The target is a bacterial phospholipid N-methyltransferase, or possibly one domain of it. The designs were 67-residue minibinders.

Target sequence: MDKKKNNFLKEFFKERRTVGAIRPSSQSLAKKMLENVNFKNSDVIVEFGPGTGVFTRRIIEEMNPNASLYIFELHSPFYVKLQKEFENDERIQVINDSAADVRKYLKADGKKFADVIISSLPLTNFDRKLTMRILKSAEIALKPEGKYIQFQYSLNARKLLIKIFSSISIQFTANNLPPAFVYTCKKK

Starting binder: MTAEELFDFLDKMFIEYIMAGSTDKEVNRLFEKLIKLYNKLEAGDTSHQKEIEETRQKLYKKVMENQ

Computed backbone of the complex, before any changes:
Amino acid sequence: MDKKKNNFLKEFFKERRTVGAIRPSSQSLAKKMLENVNFKNSDVIVEFGPGTGVFTRRIIEEMNPNASLYIFELHSPFYVKLQKEFENDERIQVINDSAADVRKYLKADGKKFADVIISSLPLTNFDRKLTMRILKSAEIALKPEGKYIQFQYSLNARKLLIKIFSSISIQFTANNLPPAFVYTCKKK
Amino acid sequence: MTAEELFDFLDKMFIEYIMAGSTDKEVNRLFEKLIKLYNKLEAGDTSHQKEIEETRQKLYKKVMENQ
């Protein structure tokens, strides 16, 4: 029983991750992810795992002219495309390295904190140790009361997020295929 | 009902819903409503317990009917 349920869930979420990267419903998810971001007062913005950049382009549309955007993409083909696309925008750095190293890159650029972190990383697909390193690094990188905003296709990420963040609000968006959950997590 | 109990219910119902393999607009609406109530409960607002229980029962019934 538990093996069949666990195996089904692994395949369901794996398939949804692969299929849903560039779809019309991704625009609705992007809107939901970003609706609680105070872009006017966010000078240091971080994105984890943008993939093809659907959320990235919306962040750029909304960010204030003096803000900085740091994008962590470990998948080299996506990194190359995004770096080329944004190479002429001085506000944007595309970084081909792990999100676990976010503080290193912010510090090297003279930034003490991120105001907001927006993540598309498949948290439940990584080994537990890597996931916790990424989440811990993100929490430390955030300013007091800063927000970590994460989407997932399941509710099981709450278990990981509550270990790190002080409060978590969940939004369900049924207009996506598959449906998605947006976690808005606050640093203490 | 505590926020943790409501969360466990939501998690269980979502798994049953996706394992059934069908889409249902009423189930989606009930999930969205109950998650909004969950967020209020998690933030310490205990004034919606009756609505939580009514919505929970309706969601349970709908998810199990689609099995």

The site combined a helical stretch of the target, including Lys5, Phe8, Leu9, Phe12 and Phe13, with a largely hydrophobic strand surface around Ile170, Phe172 and Phe181. Nearby lay the target's Leu155 and Arg158. The binder's first helix reached both regions, while its second lay mainly against the strands. All structures and outcomes described here are model predictions, and none is an experimental result.

The first variant combined N28V and N39V, and its predicted binding decreased relative to the starting design, which served as the initial lead. In the binder's second helix, Asn28 had rested on target Ala174, while Asn39 had touched Ser169 and hydrogen-bonded to the Ile170 backbone. Valine's side chain cannot make that bond, a plausible cost, but the variant could not be placed reliably and neither swap was tested alone.

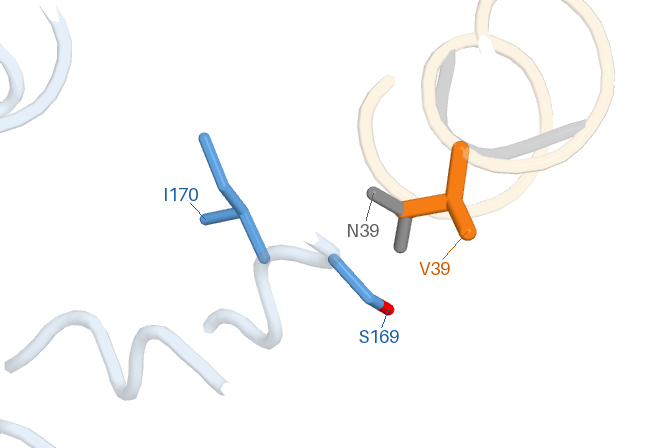
N39V overlaid on the earlier pose by target Ser169 and Ile170, with the old side chain gray, the new one orange and target residues blue. Throughout, dashed lines are the polar contacts of just the one model drawn; the text follows the consensus of the predictions, so the two can differ.

Carrying F14Q, the design was expected to bind more weakly than the current lead. Phe14, in the binder's first helix, had packed against target Phe181. No dependable pose emerged with glutamine, whose polar amide presumably made a poor substitute for an aromatic ring.

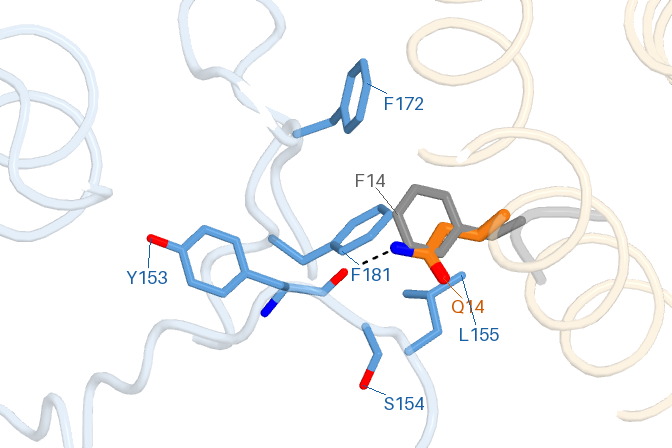
F14Q near target Leu155, Phe172 and Phe181.

F14D with E32A left the binder less potent in the prediction, and its placement was uncertain. The binder's Glu32 had only grazed target Phe172. Replacing the ring at position 14 with a charge next to target Phe181 seemed the likelier problem, although the effects could not be separated.

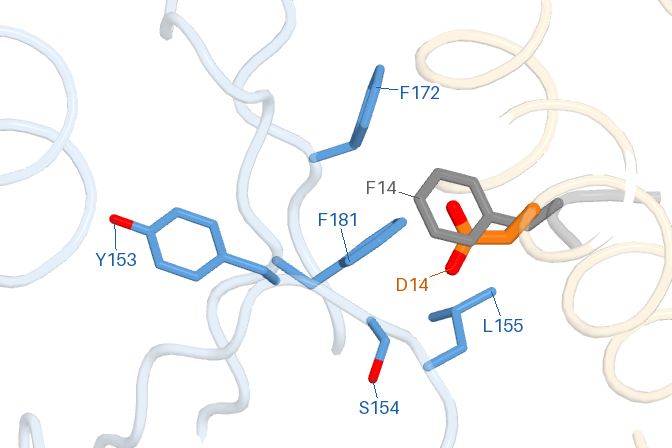
F14D near target Leu155, Phe172 and Phe181.

For I35E, the computed binding was far weaker. Ile35, in the binder's second helix, had sat against target Ile170, Phe172 and Phe181. The variant had no reliable pose, probably because burying a carboxylate on that greasy surface would strip away its water without offering a compensating charge.

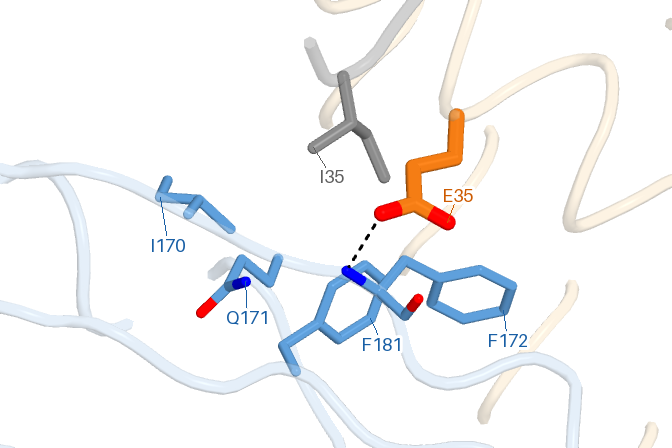
I35E beside target Ile170, Phe172 and Phe181.

The predicted change for F31Q was a large decrease in binding. The binder's Phe31, a turn away from Ile35, had leaned on target Phe172. Glutamine yielded no convincing complex, suggesting that this part of the strand surface also needed a broad nonpolar cover.

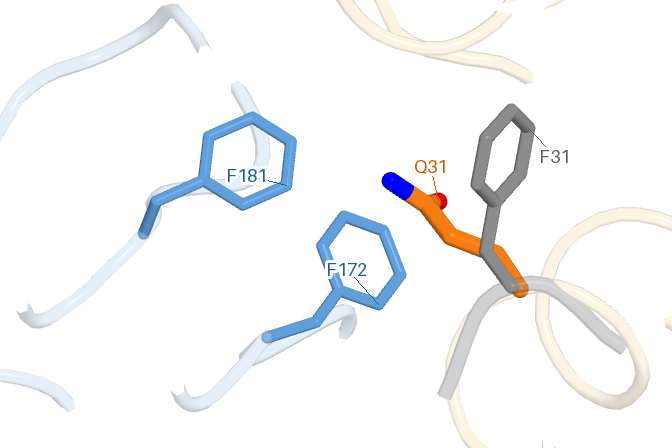
F31Q overlaid on the earlier pose, with target Phe172 and Phe181.

With L10N, the design was modelled as a much weaker binder than the current lead, with no settled pose. Leu10 in the binder's first helix had only brushed target Leu155, too little to explain the loss. It may instead have supported the packing between the binder's own helices.

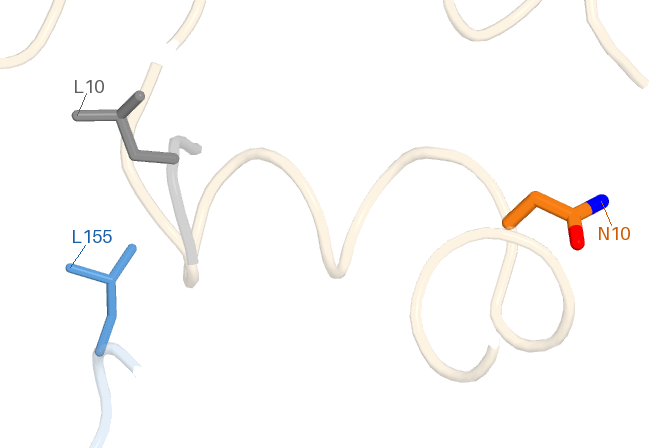
L10N overlaid on the earlier pose, with target Leu155.

D11N lowered the binder's predicted potency. Its Asp11 had lain against target Leu155, and the asparagine variant could not be positioned with confidence. The swap removed a charge while keeping nearly the same shape, and the leucine contact did not explain why that mattered.

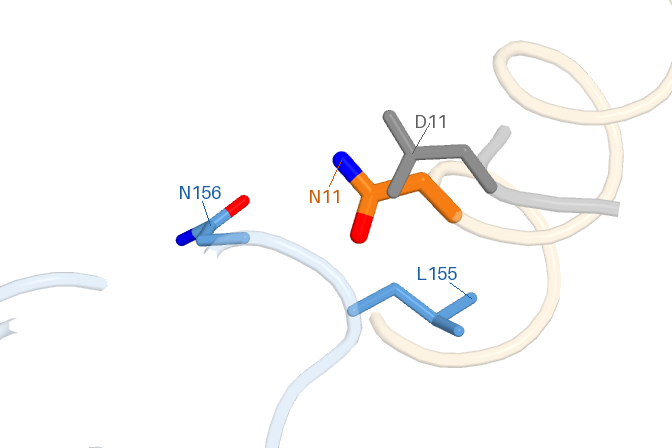
D11N beside target Leu155 and Asn156.

Tighter binding was computed for E42D, which became the current lead. Glu42, in the binder's second helix, had been at the fringe of target Arg158 and Ile168. The shorter aspartate formed a salt bridge with Arg158, perhaps because its carboxylate was better placed, while the binder's Glu4 lost its bridge to that arginine. Elsewhere, binder Glu16 paired with target Lys5 and binder Met19 packed against the same lysine, so the benefit may not have been purely local.

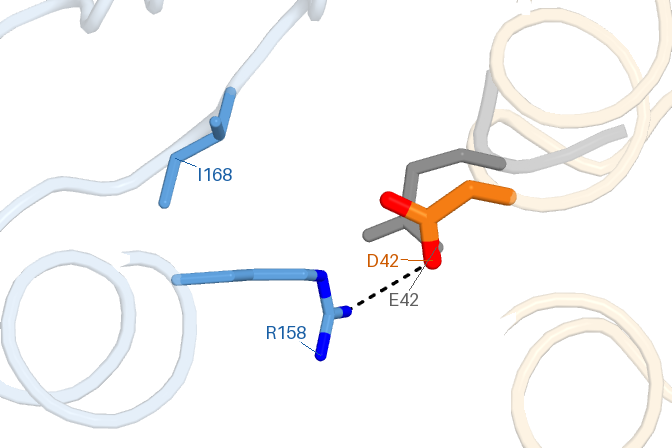
E42D beside target Arg158 and Ile168.

For E16S with I35M, predicted binding increased, and both swaps were carried forward. Ser16 in the binder's first helix gave up the bridge to target Lys5 and made no lasting contact. In the preceding lead, Ile35 had touched only target Ile170, whereas methionine also reached Leu155, Gln171, Phe172 and Phe181. The binder's Phe31 gained contact with Phe181 too. Broader hydrophobic packing plausibly outweighed the lost bridge, though neither swap was isolated.

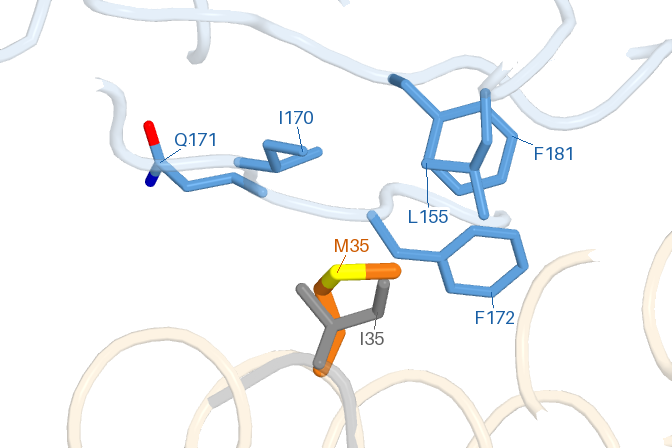
I35M among target Leu155, Ile170, Gln171, Phe172 and Phe181.

Carrying F14S, the design was predicted to bind more weakly than the current lead. The binder's Phe14 had by then spanned target Phe172 and Phe181, and serine kept only the latter. Binder Ile15 also lost target Leu9, and binder Met35 lost Gln171, suggesting that the ring had helped seat both helices.

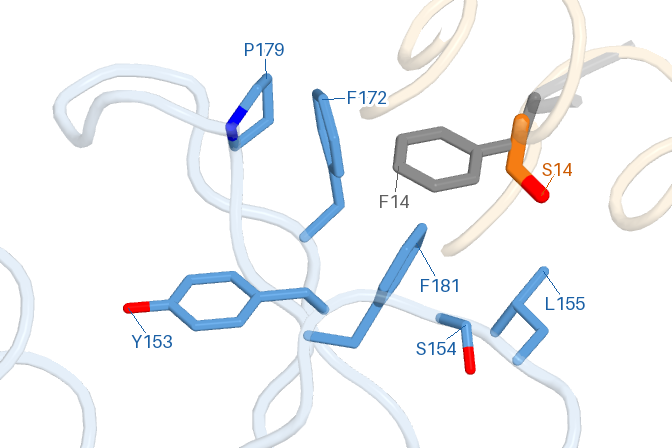
F14S near target Leu155, Phe172, Pro179 and Phe181.

M35F made the binder more potent in the model and became the current lead. Phenylalanine retained methionine's contacts with target Leu155, Ile170, Phe172 and Phe181, dropping Gln171. Binder Phe7 gained target Ile170 and binder Glu32 gained Phe172, while binder Phe31 lost Phe181. A rigid, flat ring probably fitted this aromatic patch better than a flexible chain.

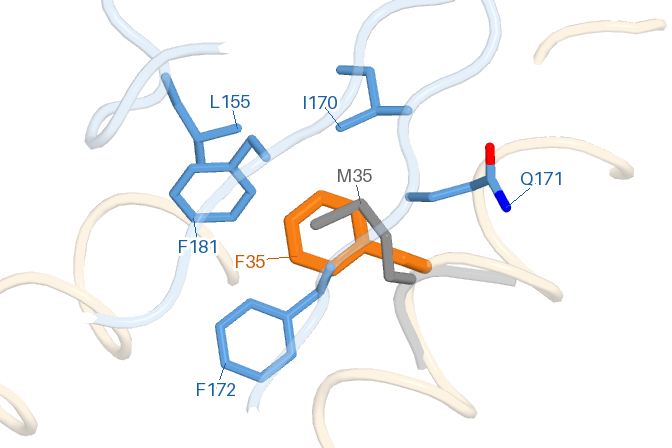
M35F among target Leu155, Ile170, Gln171, Phe172 and Phe181.

Computed binding for F35Y with Y38E was far weaker, and no trustworthy pose remained. The first swap added a hydroxyl where the binder met the hydrophobic patch. The second removed Tyr38, which had hydrogen-bonded to target Arg158. Glutamate could in principle pair with arginine, but the combination showed no such benefit, and either swap could have caused the loss.

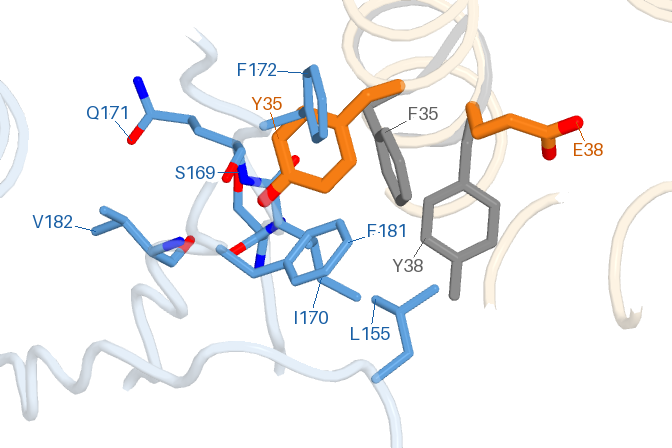
F35Y and Y38E overlaid on the earlier pose, near target Leu155, Ile170, Phe172 and Phe181.

F14L brought a large decrease in predicted binding. Leucine kept target Phe181 and picked up Leu155 and Pro179, but lost Phe172. New contacts appeared as well: binder Thr23 met target Leu177, and binder Asn28 hydrogen-bonded to the Ala174 backbone. The contacts alone did not account for so large a drop. Taken with the polar swaps, it suggested that position 14 needed the ring's shape as well as its hydrophobicity.

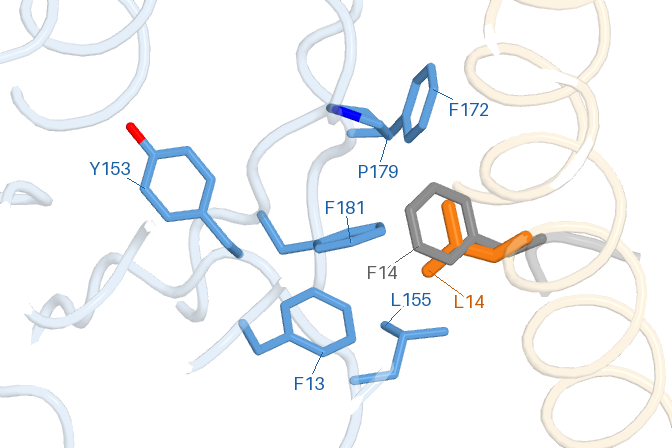
F14L among target Phe13, Leu155, Phe172, Pro179 and Phe181.

With F35A, the design was expected to be a far weaker binder than the current lead. Alanine held only target Ile170, giving up Leu155, Phe172 and Phe181. The binder shifted, and its Glu4 bridge to target Arg158, which had re-formed in the lead, broke. A methyl group was apparently too small to anchor the helix.

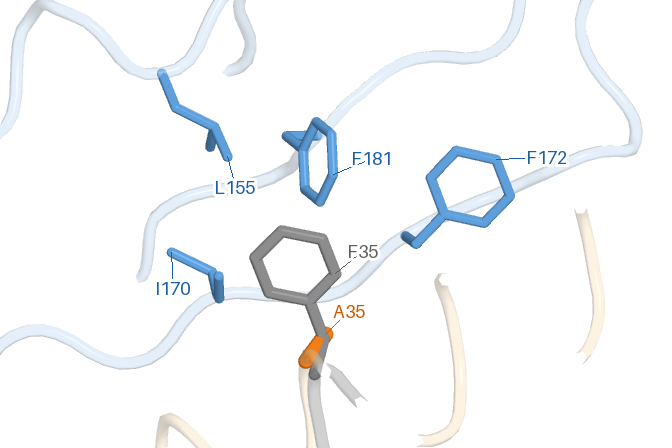
F35A facing target Leu155, Ile170, Phe172 and Phe181.

D11R with N39D sharply reduced the binder's modelled potency and left its pose unresolved. Arginine put a long, positive side chain where Asp11 had touched target Leu155. The binder's Asn39 had hydrogen-bonded to target Ser169 and the Ile170 backbone, and aspartate lacked its amide donor. Either swap could have been responsible.

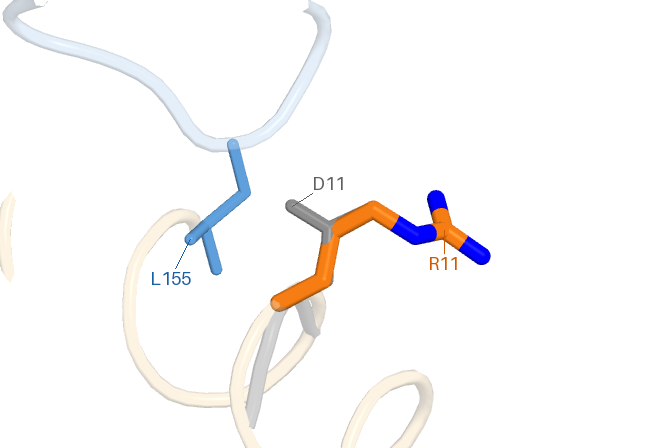
D11R overlaid on the earlier pose, with target Leu155.

Much weaker binding was computed for L10T, with no credible placement. As before, the marginal contact between binder Leu10 and target Leu155 explained little. Threonine, like asparagine, is more polar and less suited to a helix, consistent with a structural role for the leucine.

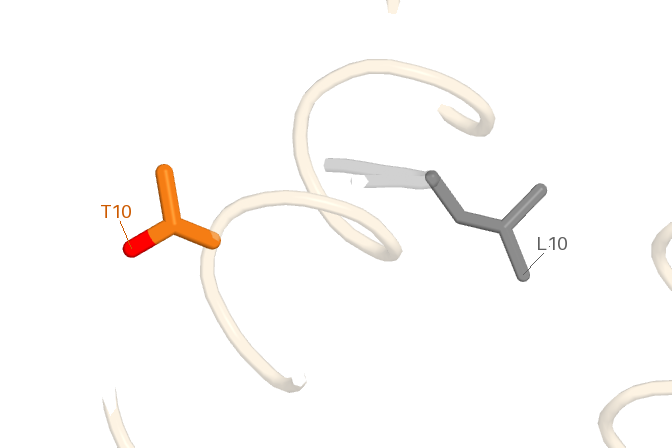
L10T overlaid on the earlier pose, with no target residue close enough to be drawn.

For I15V with S22G, predicted binding increased, and both swaps were kept. Valine in the binder's first helix preserved the packing against target Lys5 and Leu9. Loop residue Ser22 had made no consistent contact, whereas glycine lightly touched target Pro179, and the binder's Ile18 gained packing on that proline. A more flexible loop may have allowed a closer approach, but the credit could not be assigned to either swap.

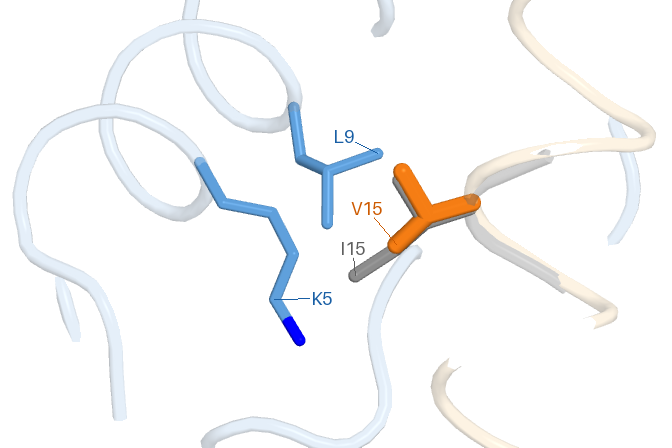
I15V beside target Lys5 and Leu9.

That variant was the best overall, differing from the start by I15V, E16S, S22G, I35F and E42D. It had a confidently modelled interface and was predicted to bind far better than the starting design.

Final binder: MTAEELFDFLDKMFVSYIMAGGTDKEVNRLFEKLFKLYNKLDAGDTSHQKEIEETRQKLYKKVMENQ

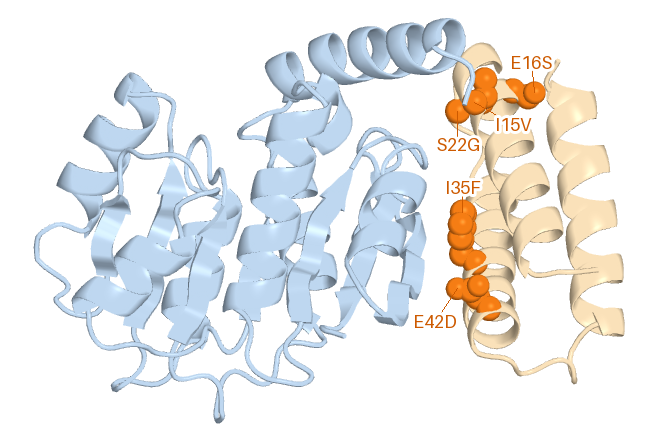
The final complex, with the target pale blue, the binder pale orange and the side chains changed from the start as orange spheres.

For this target, the predictions favored aromatic coverage of the patch formed by Leu155, Ile170, Phe172 and Phe181. Phenylalanine was the preferred residue among those tried at binder positions 14, 31 and 35, with Phe7 adding contact at the edge. Small or polar replacements were disfavored, as was leucine at 14. Binder Val15, Ile18 and Met19 supplied nonpolar packing against the target's helical stretch, although the last two were never varied.

Around that core, the predictions favored keeping binder Asn39 for hydrogen bonds to target Ser169 and the Ile170 backbone, and Tyr38 for one to Arg158, though both were changed only in paired swaps. Asp42 was preferred to glutamate, even though Glu4 held the Arg158 salt bridge in the final model. They also favored retaining Asp11 and avoiding polar replacements for Leu10, despite the modest target contacts of both.